Fitting a nanobody to a Nocardia nitroreductase

The site on this Nocardia nitroreductase poses a problem of mixed chemistry. Its strands, loops and helix edges place acidic and basic side chains beside threonine, proline, valine and exposed backbone. A binder must cover the small nonpolar surfaces while making up for the water it strips from their polar neighbors.

Target sequence: MERIFAGLNASLYRVSGGKLGGRLGKAPILLLTTVGRKSGQRRTSPLLYRQEGDRYLIAGSHRGTPTHPDWVLNLRANPDAEVQINSKTIPVTATELSPAERDAAWPGLDAMYPSFADYRSKTDRTIPIFALVPRSDGSAGPR

Starting nanobody (VHH) sequence: DVQLQASGGGSVQAGGSLRLSCVASQNIPSNANVGWYRQVPGSQRERVALIGYGGIRYAGSVEGRFTISRDNAKNSIYLQMNNLKPEDSAVYYCRAVYLKEYWGQGTQVTVSS

This is the structural model for those sequences.
Amino acid sequence: MERIFAGLNASLYRVSGGKLGGRLGKAPILLLTTVGRKSGQRRTSPLLYRQEGDRYLIAGSHRGTPTHPDWVLNLRANPDAEVQINSKTIPVTATELSPAERDAAWPGLDAMYPSFADYRSKTDRTIPIFALVPRSDGSAGPR
Amino acid sequence: DVQLQASGGGSVQAGGSLRLSCVASQNIPSNANVGWYRQVPGSQRERVALIGYGGIRYAGSVEGRFTISRDNAKNSIYLQMNNLKPEDSAVYYCRAVYLKEYWGQGTQVTVSS
């Protein structure tokens, strides 16, 4: 069920440049593409995000189930990823927030999408938060 | 902001070793992704080594020969490069990602046959 809805939402998002499937209520959605840790294949997931300065916060809530979503495990194995935000595709590197940083980030995420608090109450699993930081693909670095 | 200063490059013969160092101007949190990249003229930078949450990763071409390490007390990231080959010749850049992406200036490594 969840994979079918995620796949359909990603397709609508991709075709429309985020005009369809780009929000859940007021909460904005991005498409995250990770490298599958087992298959090596690209995997795309639509995720709620909160922009914080130059970075995007995403939470591995998995609707409060006891297991991490695959993209969490994929980012832990290879933090280089790609996001589509509306019509733009941006290479990113994921940094998992520390416990203190995660605790500080939840109020903003909860304000954006109150169900996050419910998801945390459903599981003993610590729900991770990742910061997605835009990556300069070598064009910004050499001197 | 954080400034990264890479050093330790130089010229060696094939089979030789070098140790690169990268010193940050201020503390880099332990959860930051830190790594080394390299670039030859006309190509994109390629990741050589990474320390991230999931552990240490290497490019296949350097695995078993290079070792990345990190000393948080010294704000430093290292790359020990053993059994160097001519194809390892490149400008090596250190990188740290936490709030923003930070790159070092680069240090040249030249391996002659």

Residues are numbered sequentially along each chain, not by an antibody scheme. All structures and binding effects here come from a computational model, and none is measured.

In the starting complex, CDR1 of the nanobody meets the target strand from T93 to E96, CDR2 lies along target R76 to P79, and CDR3 reaches across that strand toward target V133, R135 and S136. Each round mutates the current lead, the best design so far, and is compared with it.

1. The first round changes N to F at position 31, in CDR1. Computed binding goes down, and the starting design remains the current lead. The asparagine hydrogen-bonds to the backbone of target E96 and to target E101. With phenylalanine the model cannot place the nanobody reliably, so the new contacts are unknown. A ring cannot make those hydrogen bonds, which probably explains the loss.

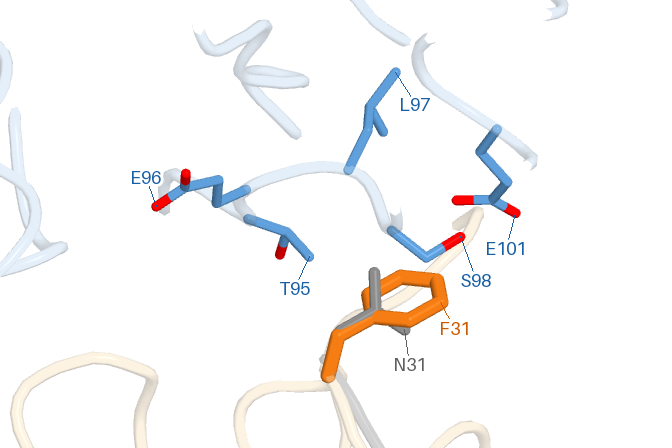
N to F at position 31 near target E96 and E101, with the old side chain gray, the new one orange and target residues blue. Throughout, dashed lines are the polar contacts of just the one model drawn; the text goes by what most predictions agree on, which may be fewer bonds.

2. Also in CDR1, N becomes V at position 33. The calculation strongly favors this mutation, and it is carried forward. Asparagine rests against target P79 and T93 and hydrogen-bonds to target T95 and the A94 backbone. Valine gives up those bonds and fits against P79, T93 and T95 together. Nearby, binder V97 trades its backbone hydrogen bond to target T95 for packing, and binder W103 gains a hydrogen bond to target S136. The proline ring and threonine methyl groups apparently form a hydrophobic patch better served by a compact nonpolar residue.

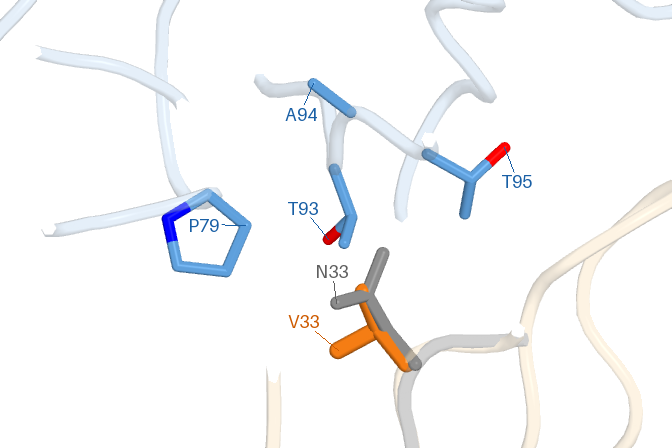
N to V at position 33, with target P79, T93, A94 and T95.

3. In CDR2, G becomes S at position 52. Computed binding is essentially unchanged, so the current lead keeps its glycine. Glycine has no persistent contact with the target, whereas serine reaches target P79. There is evidently room for a small side chain, but the added contact brings no clear benefit.

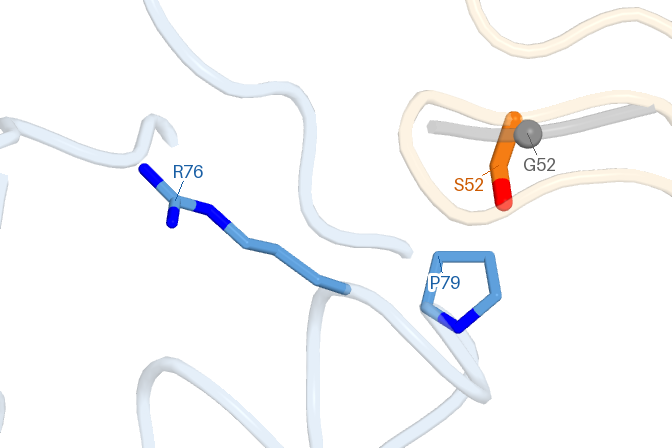
G to S at position 52, beside target R76 and P79.

4. This round pairs R to I at position 57, in CDR2, with Y to F at position 98, in CDR3. The variant outperforms in silico, and both mutations enter the current lead. Arginine by now lies against target N78, and isoleucine does the same. Residue 98 hydrogen-bonds to target R55 through its backbone, with either ring. The contacts therefore do not explain the gain. Shedding a flexible, charged side chain may help, but neither mutation can be credited alone.

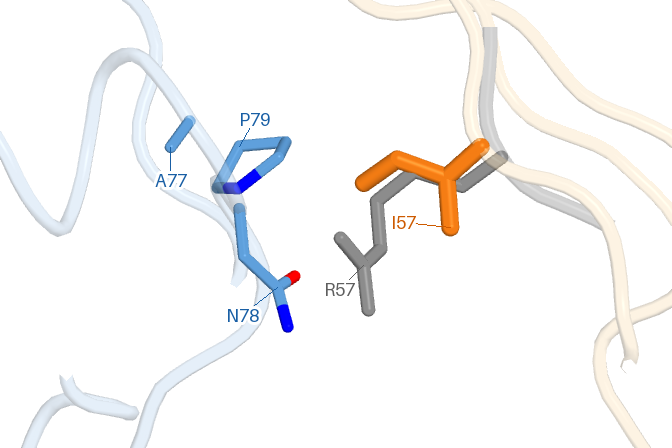
R to I at position 57, along target A77, N78 and P79.

5. Next come Y to V at position 53, in CDR2, with V to F at position 97 and L to F at position 99, in CDR3. By the model, this design is less likely to bind, and it is dropped. Tyrosine lies against target R76 and E96, while valine only grazes E96. F97 keeps target T93 and V133 but exchanges T95 for R135, and F99 settles against target R55, which leucine only brushes. Binder R95 and W103 lose their hydrogen bonds to target T93 and S136, and binder R45 leaves target D137. The larger rings may shift CDR3, though the loss of tyrosine could also contribute.

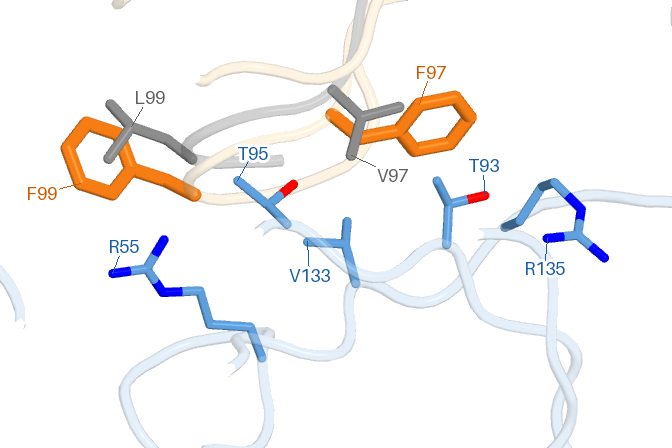
V to F at position 97 and L to F at position 99, with target R55, T93, T95, V133 and R135.

6. Here the mutations are Y to N at position 53, V to I at position 97 and K to A at position 100. Computed binding falls sharply, leaving the current lead in place. N53 loses target R76 but stays against target E96 and hydrogen-bonds to its backbone. I97 keeps valine's partners, and CDR3 residue 100 only skims target V133 before and after. Binder R45 again leaves target D137. These modest differences do not account for so large a drop.

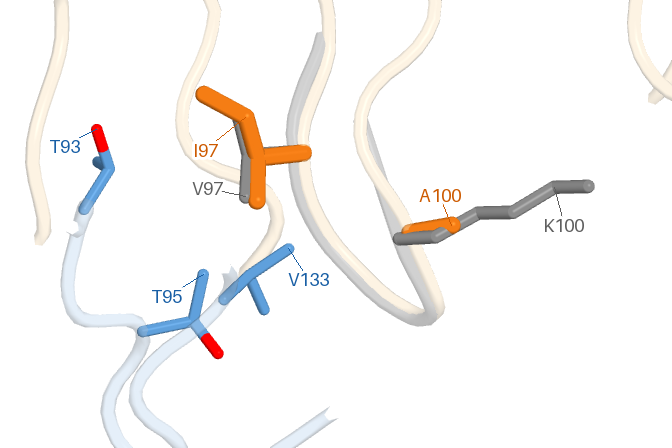
V to I at position 97 and K to A at position 100, near target T93, T95 and V133.

7. This variant combines V to I at position 33, R to E at position 95 and L to M at position 99. It is heavily disfavored by the calculation and is discarded. No dependable binding mode emerges, so only the old contacts can guide us. Binder R95, in CDR3, hydrogen-bonds to target T93 and lies against target R135. Glutamate is shorter and would bring negative charge near target D80, while isoleucine might crowd the patch that binder V33 fills. Either seems a likelier cause than the peripheral methionine.

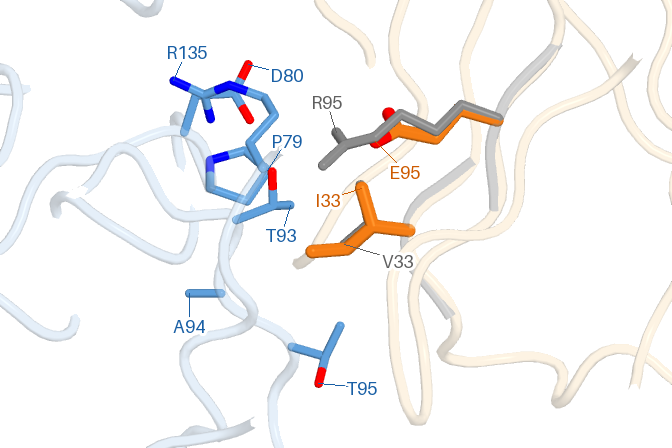
V to I at position 33 and R to E at position 95, laid onto the earlier design's pose, with target P79, D80, T93, T95 and R135.

8. A single mutation follows, L to D at position 99. It underperforms in silico, and leucine stays. Both side chains make only glancing contact with target R55 and V133, and binder R45 loses target D137. An acid near R55 might look attractive, but no salt bridge appears. The carboxylate may give up some hydration without gaining a partner.

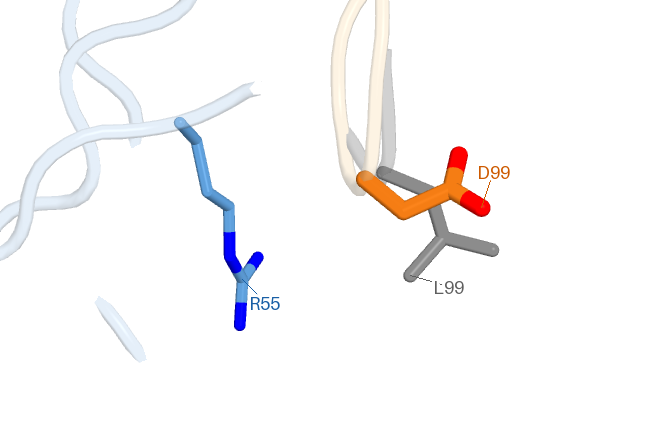
L to D at position 99, near target R55.

9. This round makes L to N at position 50, Y to H at position 53 and R to M at position 95. The model rates the variant much less likely to bind, and it is set aside. Its position on the target is too uncertain to read contacts from. In the current lead, binder L50, in CDR2, covers target P79, Y53 spans target R76 and E96, and R95 hydrogen-bonds to target T93. Asparagine is a poorer hydrophobic partner and methionine cannot donate that bond, so several losses may add up.

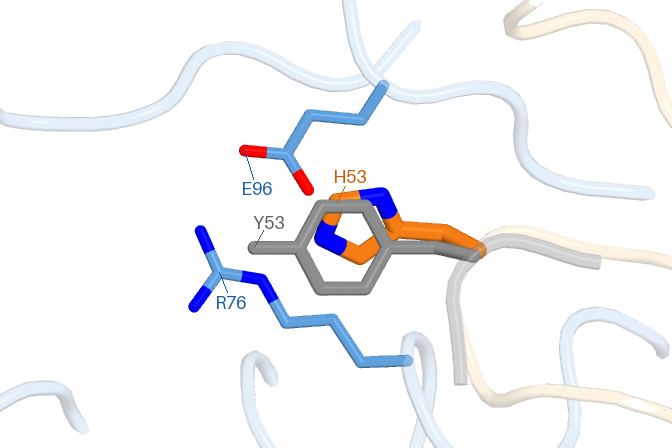
Y to H at position 53, laid onto the earlier design's pose, with target R76 and E96.

10. Now V becomes P at position 33, I returns to R at position 57, and F becomes G at position 98. Computed binding drops steeply, and none of these is kept. Proline retains target T93 and T95 but loses P79, while arginine still meets target N78. Glycine loses the backbone hydrogen bond to target R55, and binder V97 slips off target T95. Since F98 makes that bond with its main chain, glycine may be loosening the loop, although its share cannot be separated from proline's or arginine's.

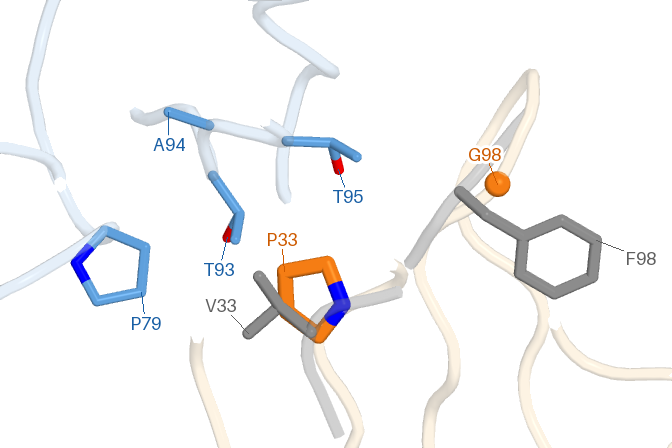
V to P at position 33 and F to G at position 98, with target P79, T93, A94 and T95.

11. On its own, L becomes P at position 50. The calculation disfavors it, so the current lead stands. Leucine rests on target P79, whereas proline has no lasting target contact, and binder R45 loses target D137. The lost packing may matter, but proline also removes a backbone NH and could distort the strand leading into CDR2.

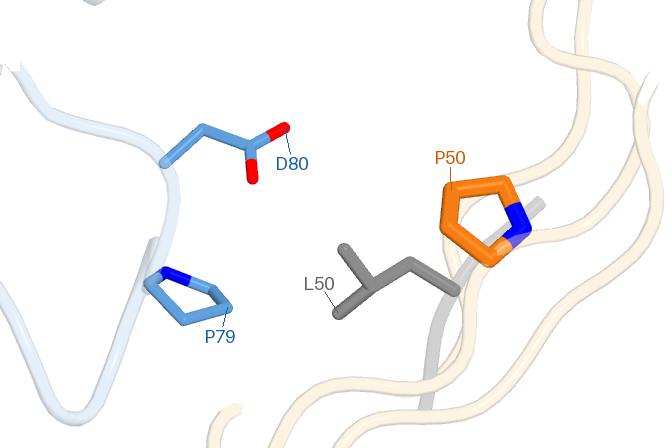
L to P at position 50, near target P79 and D80.

12. Two conservative mutations come together in CDR2, Y to F at position 53 and I to V at position 57. The pair underperforms in silico and is not retained. Phenylalanine keeps tyrosine's contacts with target R76 and E96. The shorter valine loses target N78 and only grazes A77. That suggests reach matters at position 57, though the missing hydroxyl at 53 may also count.

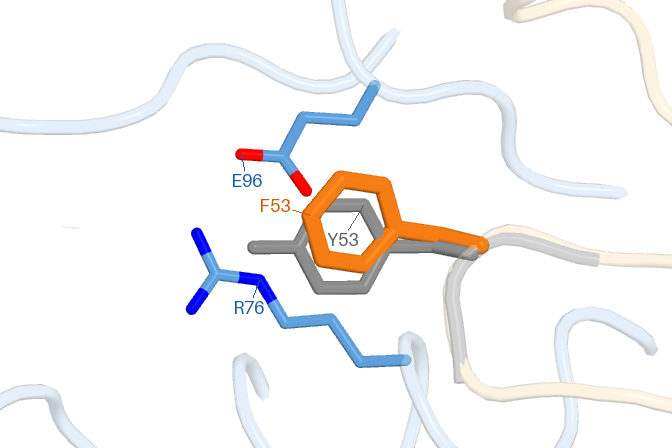
Y to F at position 53, with target R76 and E96.

13. The next design carries I to F at position 57, V to E at position 97 and F to L at position 98. It is far less likely to bind, by the model, and is rejected. The prediction settles on no trustworthy arrangement. Binder V97 normally nestles among target T93, T95 and V133, and burying a carboxylate there should be costly. The other mutations may add to this by disturbing the contacts with target N78 and R55.

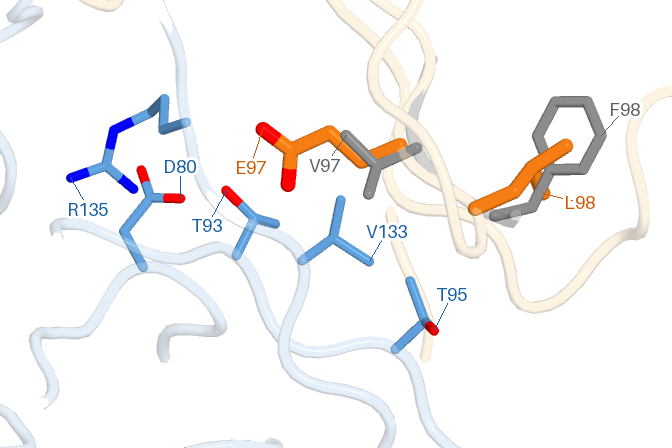
V to E at position 97 and F to L at position 98, laid onto the earlier design's pose, with target T93, T95 and V133.

14. This round brings L to A at position 50, Y to A at position 53 and V to I at position 97. Computed binding holds about level, and the current lead is retained. A50 loses target P79, A53 keeps only target E96, and I97 keeps target T93 and V133 but not T95. Binder I57 moves from target N78 onto P79, and binder R95 leaves target R135 and forms a salt bridge with D80, perhaps compensating. Binder R45 loses target D137 here too, so that loss is a weak explanation for earlier declines. Nor does isoleucine at 97 seem sufficient to explain round 6.

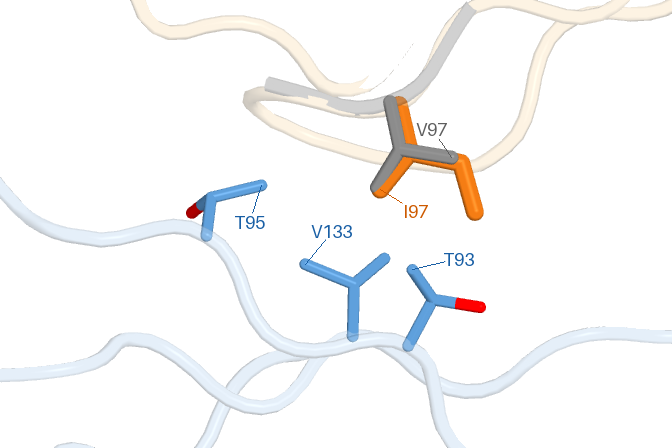
V to I at position 97, among target T93, T95 and V133.

15. Here G becomes S at position 52, Y becomes Q at position 53, and L becomes Y at position 99. Computed binding goes up, and the variant becomes the current lead. Serine again meets target P79. Glutamine lets go of target R76 and scarcely reaches E96, and binder G54 loses its backbone hydrogen bond to R76. Tyrosine, like leucine, only brushes target R55 and V133. The contacts offer no clear reason for the gain. Serine alone was neutral in round 3, which points to the other mutations or to the combination.

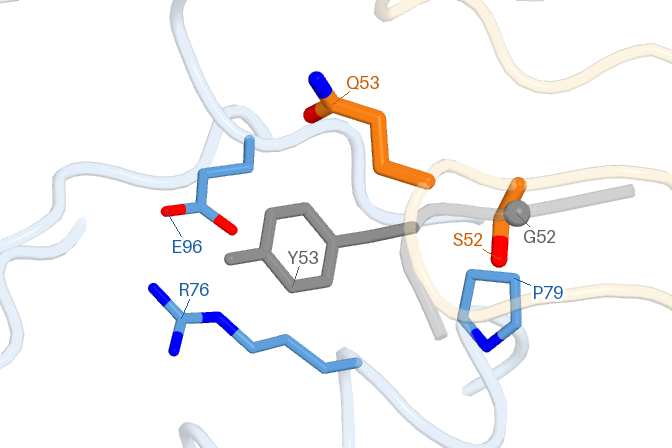
Y to Q at position 53 and G to S at position 52, with target R76, P79 and E96.

The round 15 design is the best overall. It carries V33, S52, Q53, I57, F98 and Y99, has a confidently modelled interface, and far outperforms the starting nanobody in silico.

Final sequence: DVQLQASGGGSVQAGGSLRLSCVASQNIPSNAVVGWYRQVPGSQRERVALISQGGIIYAGSVEGRFTISRDNAKNSIYLQMNNLKPEDSAVYYCRAVFYKEYWGQGTQVTVSS

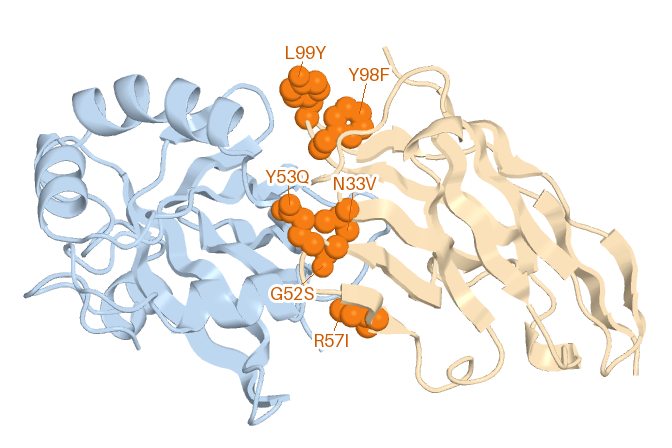
The whole final complex, with the target pale blue, the binder pale orange and side chains that differ from the start as orange spheres.

For this target, the predictions favor a compact hydrophobic center. Valine at binder position 33, covering target P79, T93 and T95, is the clearest single gain, and binder V97 extends the patch to target V133. In CDR2, binder L50 and S52 meet target P79, and I57 reaches target N78. Neither leucine at 50 nor an aromatic residue at 53 appears essential.

Around that center, the predictions favor keeping polar partners: binder N31 for target E101 and the E96 backbone, binder R95 for target T93, and the F98 backbone for target R55. The final model also pairs binder R47 with target N78 and D80, and binder E101 and W103 with target S136, though these positions are never varied.

The calculation argues against phenylalanine at binder position 31, proline at 50 and aspartate at 99. With less certainty, because these mutations come only in combinations, it also discourages replacing R95, putting an acid or a ring at 97, shortening I57, and introducing proline at 33 or glycine at 98.